# Redesigning a small helical binder for a bacterial DUF523 protein

The target is a DUF523 domain-containing protein from bacteria, a family named for a domain of unknown function. The binder is a minibinder, a single chain of 65 residues. Starting from one design, replacements were introduced one round at a time, each into the best design so far, called here the working design. Nothing in this post was made or tested in a laboratory: the structures and the binding effects alike are computed.

Target sequence: MIFISACLVGQNVRYDGGNKLNNNLKKLVDQGIAKPICPEILGGLSTPRNPAEIVGGDGFDVLENKAKIIDNQGNDVTQEYVNGAMKALDTCQKMNCKTLILKSDSPTCSSENIYTGEFNGNKKQGVGIFSALLIKNGIQVYNEKNYNI

Starting binder sequence: NPMSPEEREELLRELRQAGFTEESSLSDILEFILRKGKIPDFDSDEEFDRFIEELRELREEMAQV

This is the structural model for those sequences.
């Protein structure tokens, strides 16, 4: 089973209450070929919510307790994000998922680049915490920019 | 642009070699295509719809002698 970030298929689950609809990815879900997933909602985070960035590394460093996920109000939201990512991984494993298409530029879903933790729009190479879990479990991750040629 | 006839025939051969059948899910078939880097860039929603329909047709052809 293929899972796709819920915001890419039109669900209003982004931190600002919006989505990043991709019509072709939505058609895959509407036809039952793929399923939507949102680790942050599974973790009990609200919509809308304060935007958050990884501070001190990337998703792998969060899993090793070397980095944290901090929102724009200075709150440590690491546990909520980790719990959500773990629930999402459990869902993927129960559904025999080996491939996901996840939103880029997310502290959870990124597979190439993340924000630096400075809340200034700057990006660095690295993965979100869910992508880090997926990679550690041998699951392939694409994003909305690279899933097709 | 959907698959050329040559690309379509090669894909059918690859799917059969990998053990796919007419009972395989479109999700598993699409996952195989994704991992091979063979998802075309679509210029329109109609081309995407045609691609998905071609995958359904290929699955049905796996049942044919």
């Amino acid at each position: 089973m293929i899972f796709i970030s819920a915001c890419l298929v039109g669900q209003n689950v982004r931190y600002d209450g919006g989505n990043k609809l991709n019509n072709n990815l939505k058609k895959l879900v509407d036809q039952g070929i793929a399923k939507p997933i949102c680790p942050e909602i599974l973790g009990g985070l609200s919509t809308p919510r304060n935007p958050a960035e990884i501070v001190g590394g990337d998703g792998f460093d969060v899993l090793e307790n070397k980095a944290k996920i901090i929102d724009n109000q200075g709150n440590d939201v690491t546990q909520e994000y980790v719990n959500g990512a773990m629930k999402a991984l459990d869902t993927c494993q129960k559904m025999n998922c080996k491939t996901l298409i996840l939103k880029s530029d997310s502290p959870t879903c990124s597979s190439e680049n993340i924000y630096t933790g400075e809340f200034n729009g700057n990006k660095k190479q690295g993965v979100g915490i869910f992508s880090a879990l997926l990679i550690k479990n041998g699951i392939q991750v694409y994003n909305e920019k690279n899933y097709n040629i | 642009n959907p698959m050329s006839p040559e690309e379509r025939e090669e894909l059918l051969r690859e799917l059969r070699q990998a053990g796919f059948t007419e009972e395989s899910s479109l999700s598993d078939i699409l996952e195989f295509i994704l991992r091979k880097g063979k998802i075309p860039d679509f210029d329109s929603d109609e081309e995407f719809d045609r691609f998905i329909e071609e995958l359904r047709e290929l699955r049905e052809e796996m049942a044919q002698v």

The site on the target is mixed. One side is helical, with Asn23, Asn24, Lys27, Leu28 and Gln31. Another is formed by strand residues Thr99, Ile101, Gln140 and Tyr142. Loops supply Met1, Ile2, Ile33, Lys98, Tyr147, Asn148 and Ile149. A binder therefore meets greasy patches, aromatic rings and two lysines close together.

The binder answers with its second helix, its third helix and the loop between them. In the starting model, binder Leu26, Leu30 and Leu34 covered hydrophobic target residues, binder Glu31 bonded to target Lys98 and Thr99, and binder Asp49 formed a salt bridge with target Lys27.

## 1. L34F with G37M

The first round paired L34F, on the binder's second helix, with G37M, in the loop that follows. The pair ranked level with the working design, which stayed as it was. Binder Leu34 had lain against target Tyr142 and Tyr147, and its backbone hydrogen-bonded to Tyr142. Binder Gly37 only grazed target Ile149. The variant's complex was not modelled with confidence, so its new contacts cannot be read, and the contacts leave the tie unexplained.

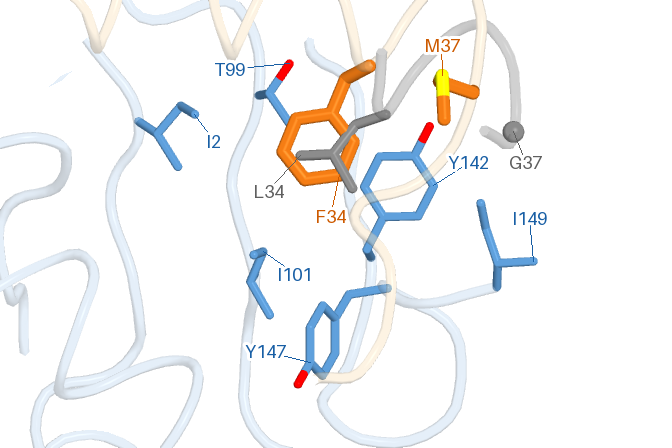
Close-up of L34F and G37M, with the old side chains gray, the new ones orange, and target residues including Thr99, Ile101, Tyr142 and Tyr147 blue. Dashes in these pictures mark polar contacts in a single prediction; the discussion ignores those that don't recur across predictions.

## 2. D45E

This replacement, D45E, sat on the binder's third helix. It ranked higher and was carried forward. Binder Asp45 had rested against target Lys27 without a salt bridge. Glu45 made that salt bridge and also hydrogen-bonded to target Asn23. Both side chains are negatively charged, but glutamate is one carbon longer, and that extra reach probably accounts for the predicted gain.

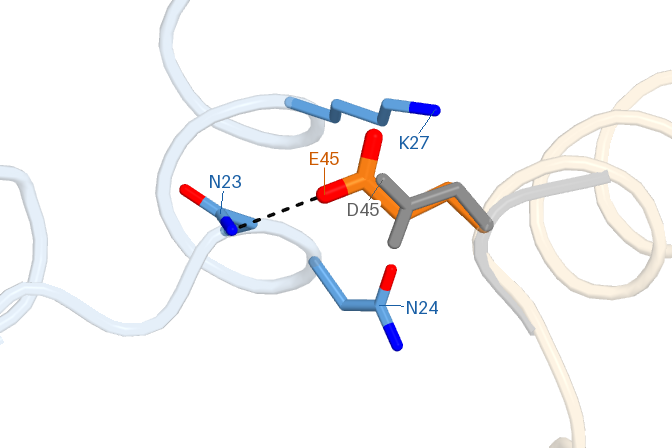
Close-up of D45E beside target residues Asn23, Asn24 and Lys27.

## 3. E31H with D41E

Here E31H, in the middle of the second helix, came together with D41E in the loop. The modelled interface deteriorated badly, and the pair was dropped. Binder Glu31 had touched target Ile2, Lys98 and Thr99, with hydrogen bonds to both the side chain and the backbone of Thr99. Binder Asp41 had paired with target Ile149, backbone to backbone. No trustworthy pose emerged for the variant. Losing a full negative charge beside target Lys98 may have contributed, though the two replacements cannot be separated.

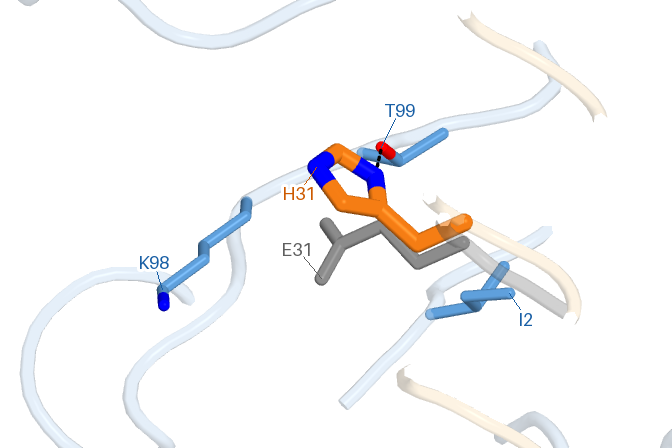
Close-up of E31H with target residues Ile2, Lys98 and Thr99.

## 4. E31D with R56M

Next came E31D, which kept the acid but shortened it, alongside R56M on the third helix. Together they were predicted to diminish binding, and the working design was kept. Binder Glu31 still held the Thr99 hydrogen bonds described above, while binder Arg56 hydrogen-bonded to target Gln31. Methionine cannot replace that bond with its side chain, and aspartate has less reach than glutamate. Either change could have hurt, but the model of the variant was too uncertain to show which.

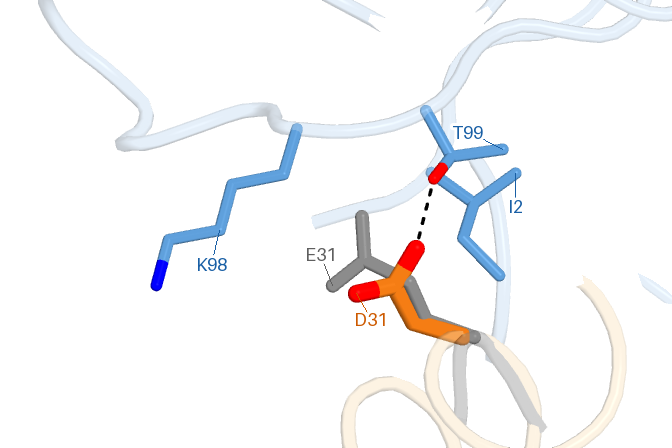
Close-up of E31D with target residues Ile2, Lys98 and Thr99.

## 5. K38R

K38R exchanged one positively charged side chain for another in the binder's loop. The result was a predicted gain, and Arg38 joined the working design. Its contacts offer no explanation: lysine had skimmed target Ile149, and arginine did just the same. With charge and contact both preserved, the reason remains open.

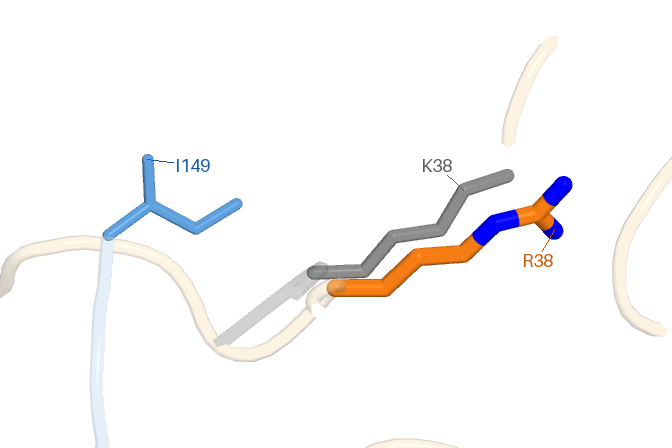
Close-up of K38R near target residue Ile149.

## 6. L30T

The single replacement L30T fell on the second helix, facing the target. It ranked lower and was not kept. Binder Leu30 had covered target Ile2 and Leu28; Thr30 touched Ile2 and Ile33 instead. Elsewhere, binder Glu45 lost its contacts with target Asn23 and binder Ile39 came away from target Tyr147, while binder Asp41 gained a hydrogen bond to target Asn148. Threonine is smaller and more polar than leucine, which probably suits this greasy patch less well.

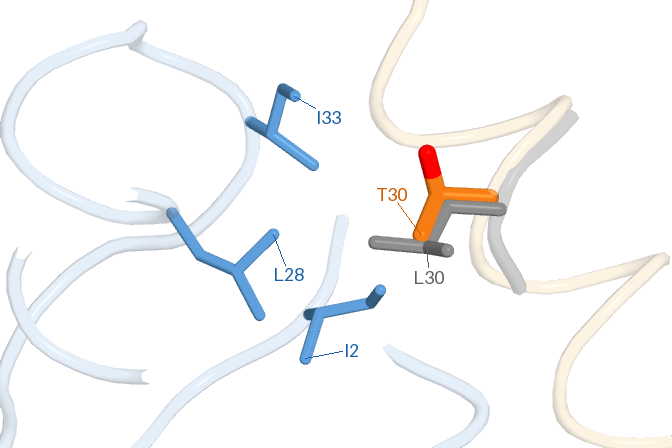
Close-up of L30T among target residues Ile2, Leu28 and Ile33.

## 7. E31R with P40G

This round joined E31R on the second helix to P40G in the loop. The pair brought a predicted loss, so both were set aside. Binder Glu31 had been hydrogen-bonded to target Lys98 and Thr99; Arg31 still lay against those two residues but kept none of the hydrogen bonds and no longer met Ile2. Placing a positive charge beside target Lys98 is a likely handicap. Gly40 retained only a light touch on target Asn148, and binder Leu34 lost contact with target Thr99 and Ile101, so the blame cannot be assigned to one replacement.

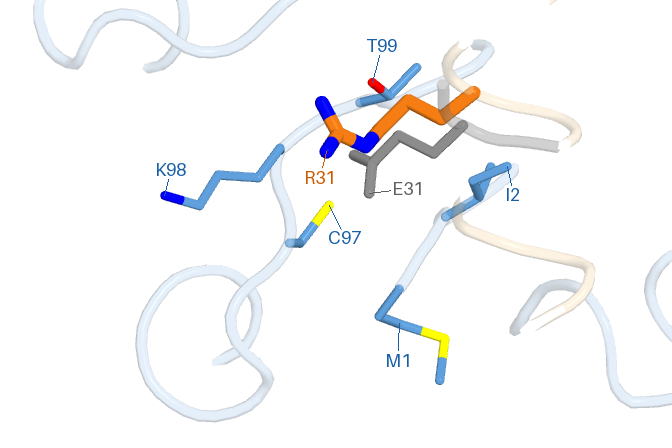
Close-up of E31R with target residues including Ile2, Lys98 and Thr99.

## 8. L34I with I39M

L34I, at the end of the second helix, was combined with I39M in the loop. The modelled interface improved, and both replacements were carried forward. Binder Leu34 had touched target Thr99, Ile101, Tyr142 and Tyr147, whereas Ile34 kept only Tyr142. Met39 held everything Ile39 had: contact with target Tyr147 and Asn148, and backbone pairing with Ile149. On contacts alone this looks like a loss, so they do not explain the result, nor which replacement mattered.

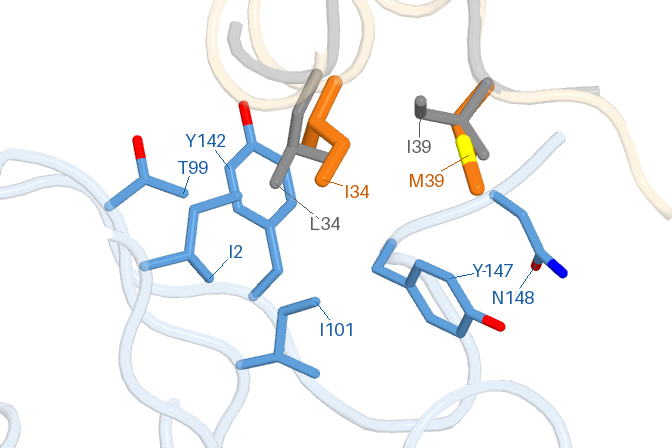
Close-up of L34I and I39M with target residues including Thr99, Ile101, Tyr142, Tyr147 and Asn148.

## 9. P40M

P40M put a long, flexible side chain in place of the loop's proline. It ranked lower, and Pro40 stayed. The binder's proline had made only light contact with target Asn148 and Ile149. Met40 lay more fully against Ile149 and paired with its backbone, as did Arg38, while Met39 lost that pairing and its contact with target Tyr147. More contact at Ile149 did not bring a better ranking, and the contacts do not say why.

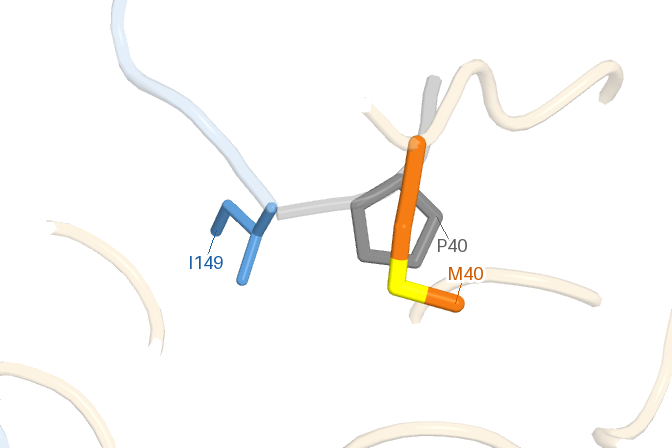
Close-up of P40M near target residue Ile149.

## 10. D43Q

D43Q replaced a charged loop residue with a neutral, polar one. This was predicted to boost binding, and Gln43 entered the working design. Neither side chain held a steady contact with the target, and the one recorded shift, a lost backbone hydrogen bond between binder Met39 and target Ile149, points the other way. The cause is not visible at the interface.

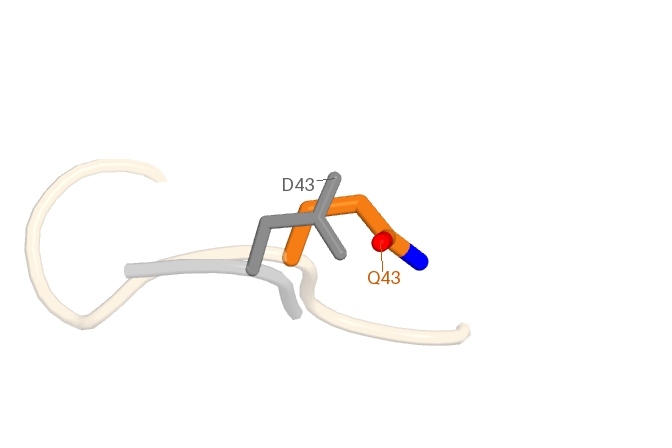
Close-up of D43Q, where no target residue is close enough to be drawn.

## 11. S27E with G37S

S27E, near the start of the second helix, arrived with G37S in the loop. The pair ranked far lower and was rejected. Binder Ser27 had sat against target Met1 and Ile33, its side chain hydrogen-bonding to the backbone of Ile2 and Ile33. The variant gave no dependable pose. A larger, charged glutamate is probably a poor fit among these hydrophobic residues, but G37S could have played a part.

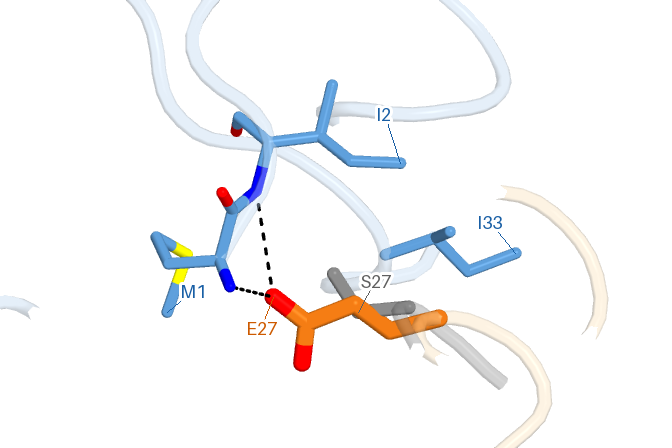
Close-up of S27E with target residues Met1, Ile2 and Ile33.

## 12. I34Y

I34Y placed an aromatic ring with a hydroxyl group where the second helix meets target Tyr142. A large predicted loss followed, and Ile34 was retained. Isoleucine had rested on Tyr142; the tyrosine variant had no reliable pose to compare. Size alone is a doubtful explanation, since phenylalanine here had ranked level in an earlier background, alongside G37M.

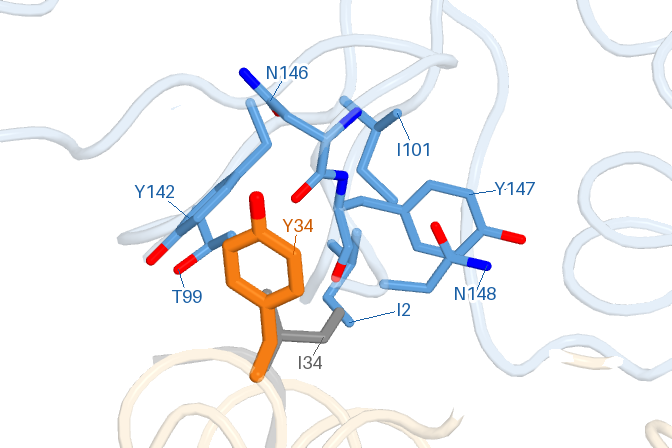
Close-up of I34Y, laid onto the earlier design's pose, with target residues including Tyr142, Tyr147 and Asn148.

## 13. I52V

I52V trimmed a hydrophobic side chain on the third helix. It made no clear difference, so the working design stood. Binder Ile52 had lightly touched target Leu28, Gln31 and Ile33, and Val52 did the same. Binder Ser27 lost its contact with Ile33. The similar size and character of the two side chains fit the flat result.

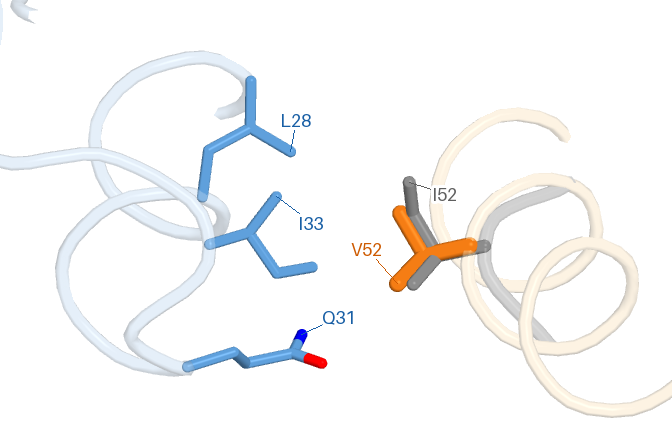
Close-up of I52V with target residues Leu28, Gln31 and Ile33.

## 14. L26F with M39N

L26F, on the second helix, was paired with M39N in the loop. The modelled interface deteriorated sharply, and neither was kept. Binder Leu26 had covered target Ile33, and binder Met39 had lain against target Tyr147 and Asn148. The variant could not be placed confidently. Swapping greasy methionine for polar asparagine beside Tyr147 may have cost something, but so may the bulkier ring at position 26.

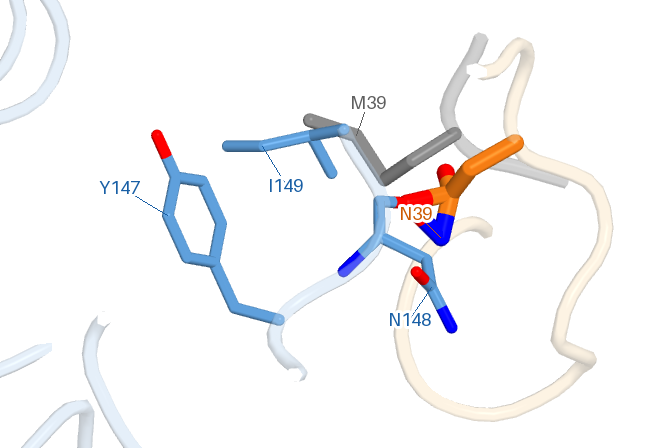
Close-up of M39N with target residues Tyr147, Asn148 and Ile149.

## 15. F42A with M62L

F42A cut a loop side chain down to a methyl group, while M62L exchanged hydrophobic residues on the third helix. Together they ranked higher and were carried forward. Binder Phe42 had brushed target Asn148; Ala42 brushed Asn24 instead. Position 62 had no steady target contact before or after. Nearby, binder Leu30 gained contact with target Ile33, and binder Ile52 settled against Lys27 and Leu28. Those gains fit the outcome, but neither replacement can claim them.

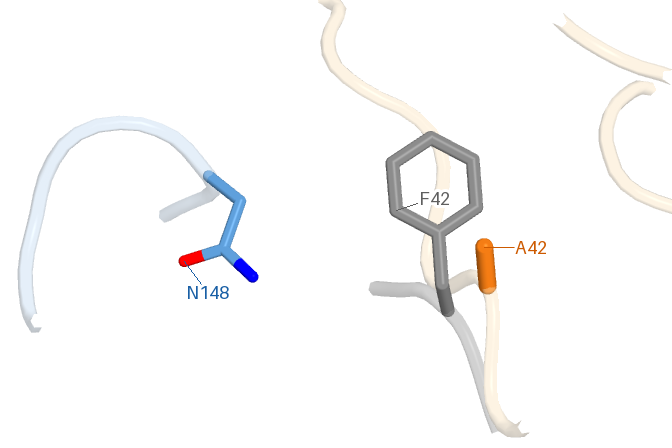
Close-up of F42A near target residue Asn148.

## 16. I52L

I52L returned to the third helix with a side chain of the same size but a different branching. The ranking barely moved, and Ile52 remained. Binder Ile52 had touched target Lys27, Leu28 and Gln31; Leu52 kept only Leu28, while binder Ser27 regained contact with Ile33. That exchange may have roughly balanced out.

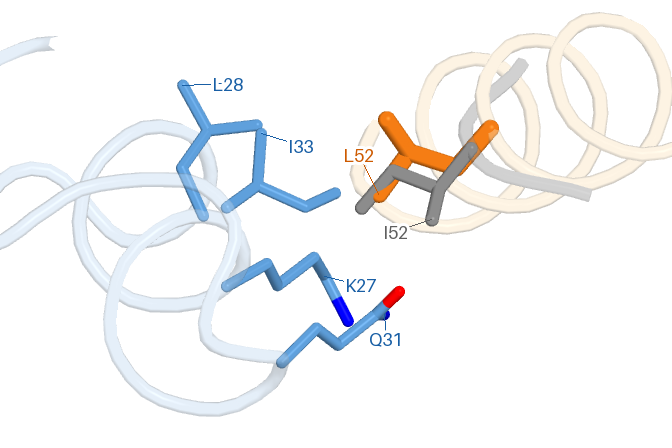
Close-up of I52L with target residues Lys27, Leu28, Gln31 and Ile33.

## The final design

The best design overall was the working design from round 15, carrying D45E, K38R, L34I, I39M, D43Q, F42A and M62L. It ranked far higher than the starting design, and its interface was modelled with confidence.

Final binder sequence: NPMSPEEREELLRELRQAGFTEESSLSDILEFIIRKGRMPDAQSEEEFDRFIEELRELREELAQV

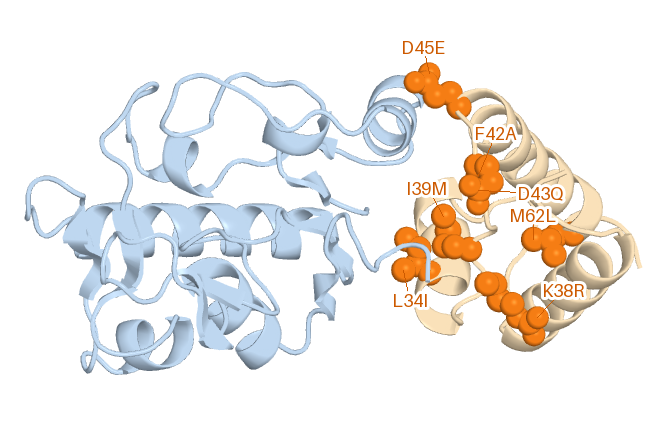
The whole final complex, with the target pale blue, the binder pale orange, and the side chains that differ from the start shown as orange spheres.

## What this target wants from a binder

The predictions favor acids around target Lys27. Glutamate at binder position 45 was preferred to aspartate in a clean, single comparison, and Asp49 formed a second salt bridge there. Glutamate also looks best at position 31, where it bonds to target Thr99 beside Lys98. Histidine, aspartate and arginine all ranked lower, though each came with a second replacement.

Along the second helix, the predictions favor hydrophobic side chains against target Ile2, Leu28 and Ile33. Leucine at position 30 outranked threonine on its own. Leucine at 26 and small, polar serine at 27 also seem worth keeping, but their alternatives were tested only in pairs. At 34, isoleucine served well against target Tyr142, and tyrosine is best avoided.

On the third helix, position 52 accepted isoleucine, valine or leucine about equally. Phe48, against target Asn24, Lys27 and Leu28, and Arg56, bonded to Gln31, belong to the final interface, but Phe48 was never varied and Arg56 only in a pair.

In the loop, the predictions favor methionine at 39 over asparagine, with the doubt that both came in pairs, and proline at 40 over methionine. Arginine at 38 and glutamine at 43 also helped, for reasons the contacts do not reveal. More contact was not always better, so a new touch on the target is a clue, not a guarantee.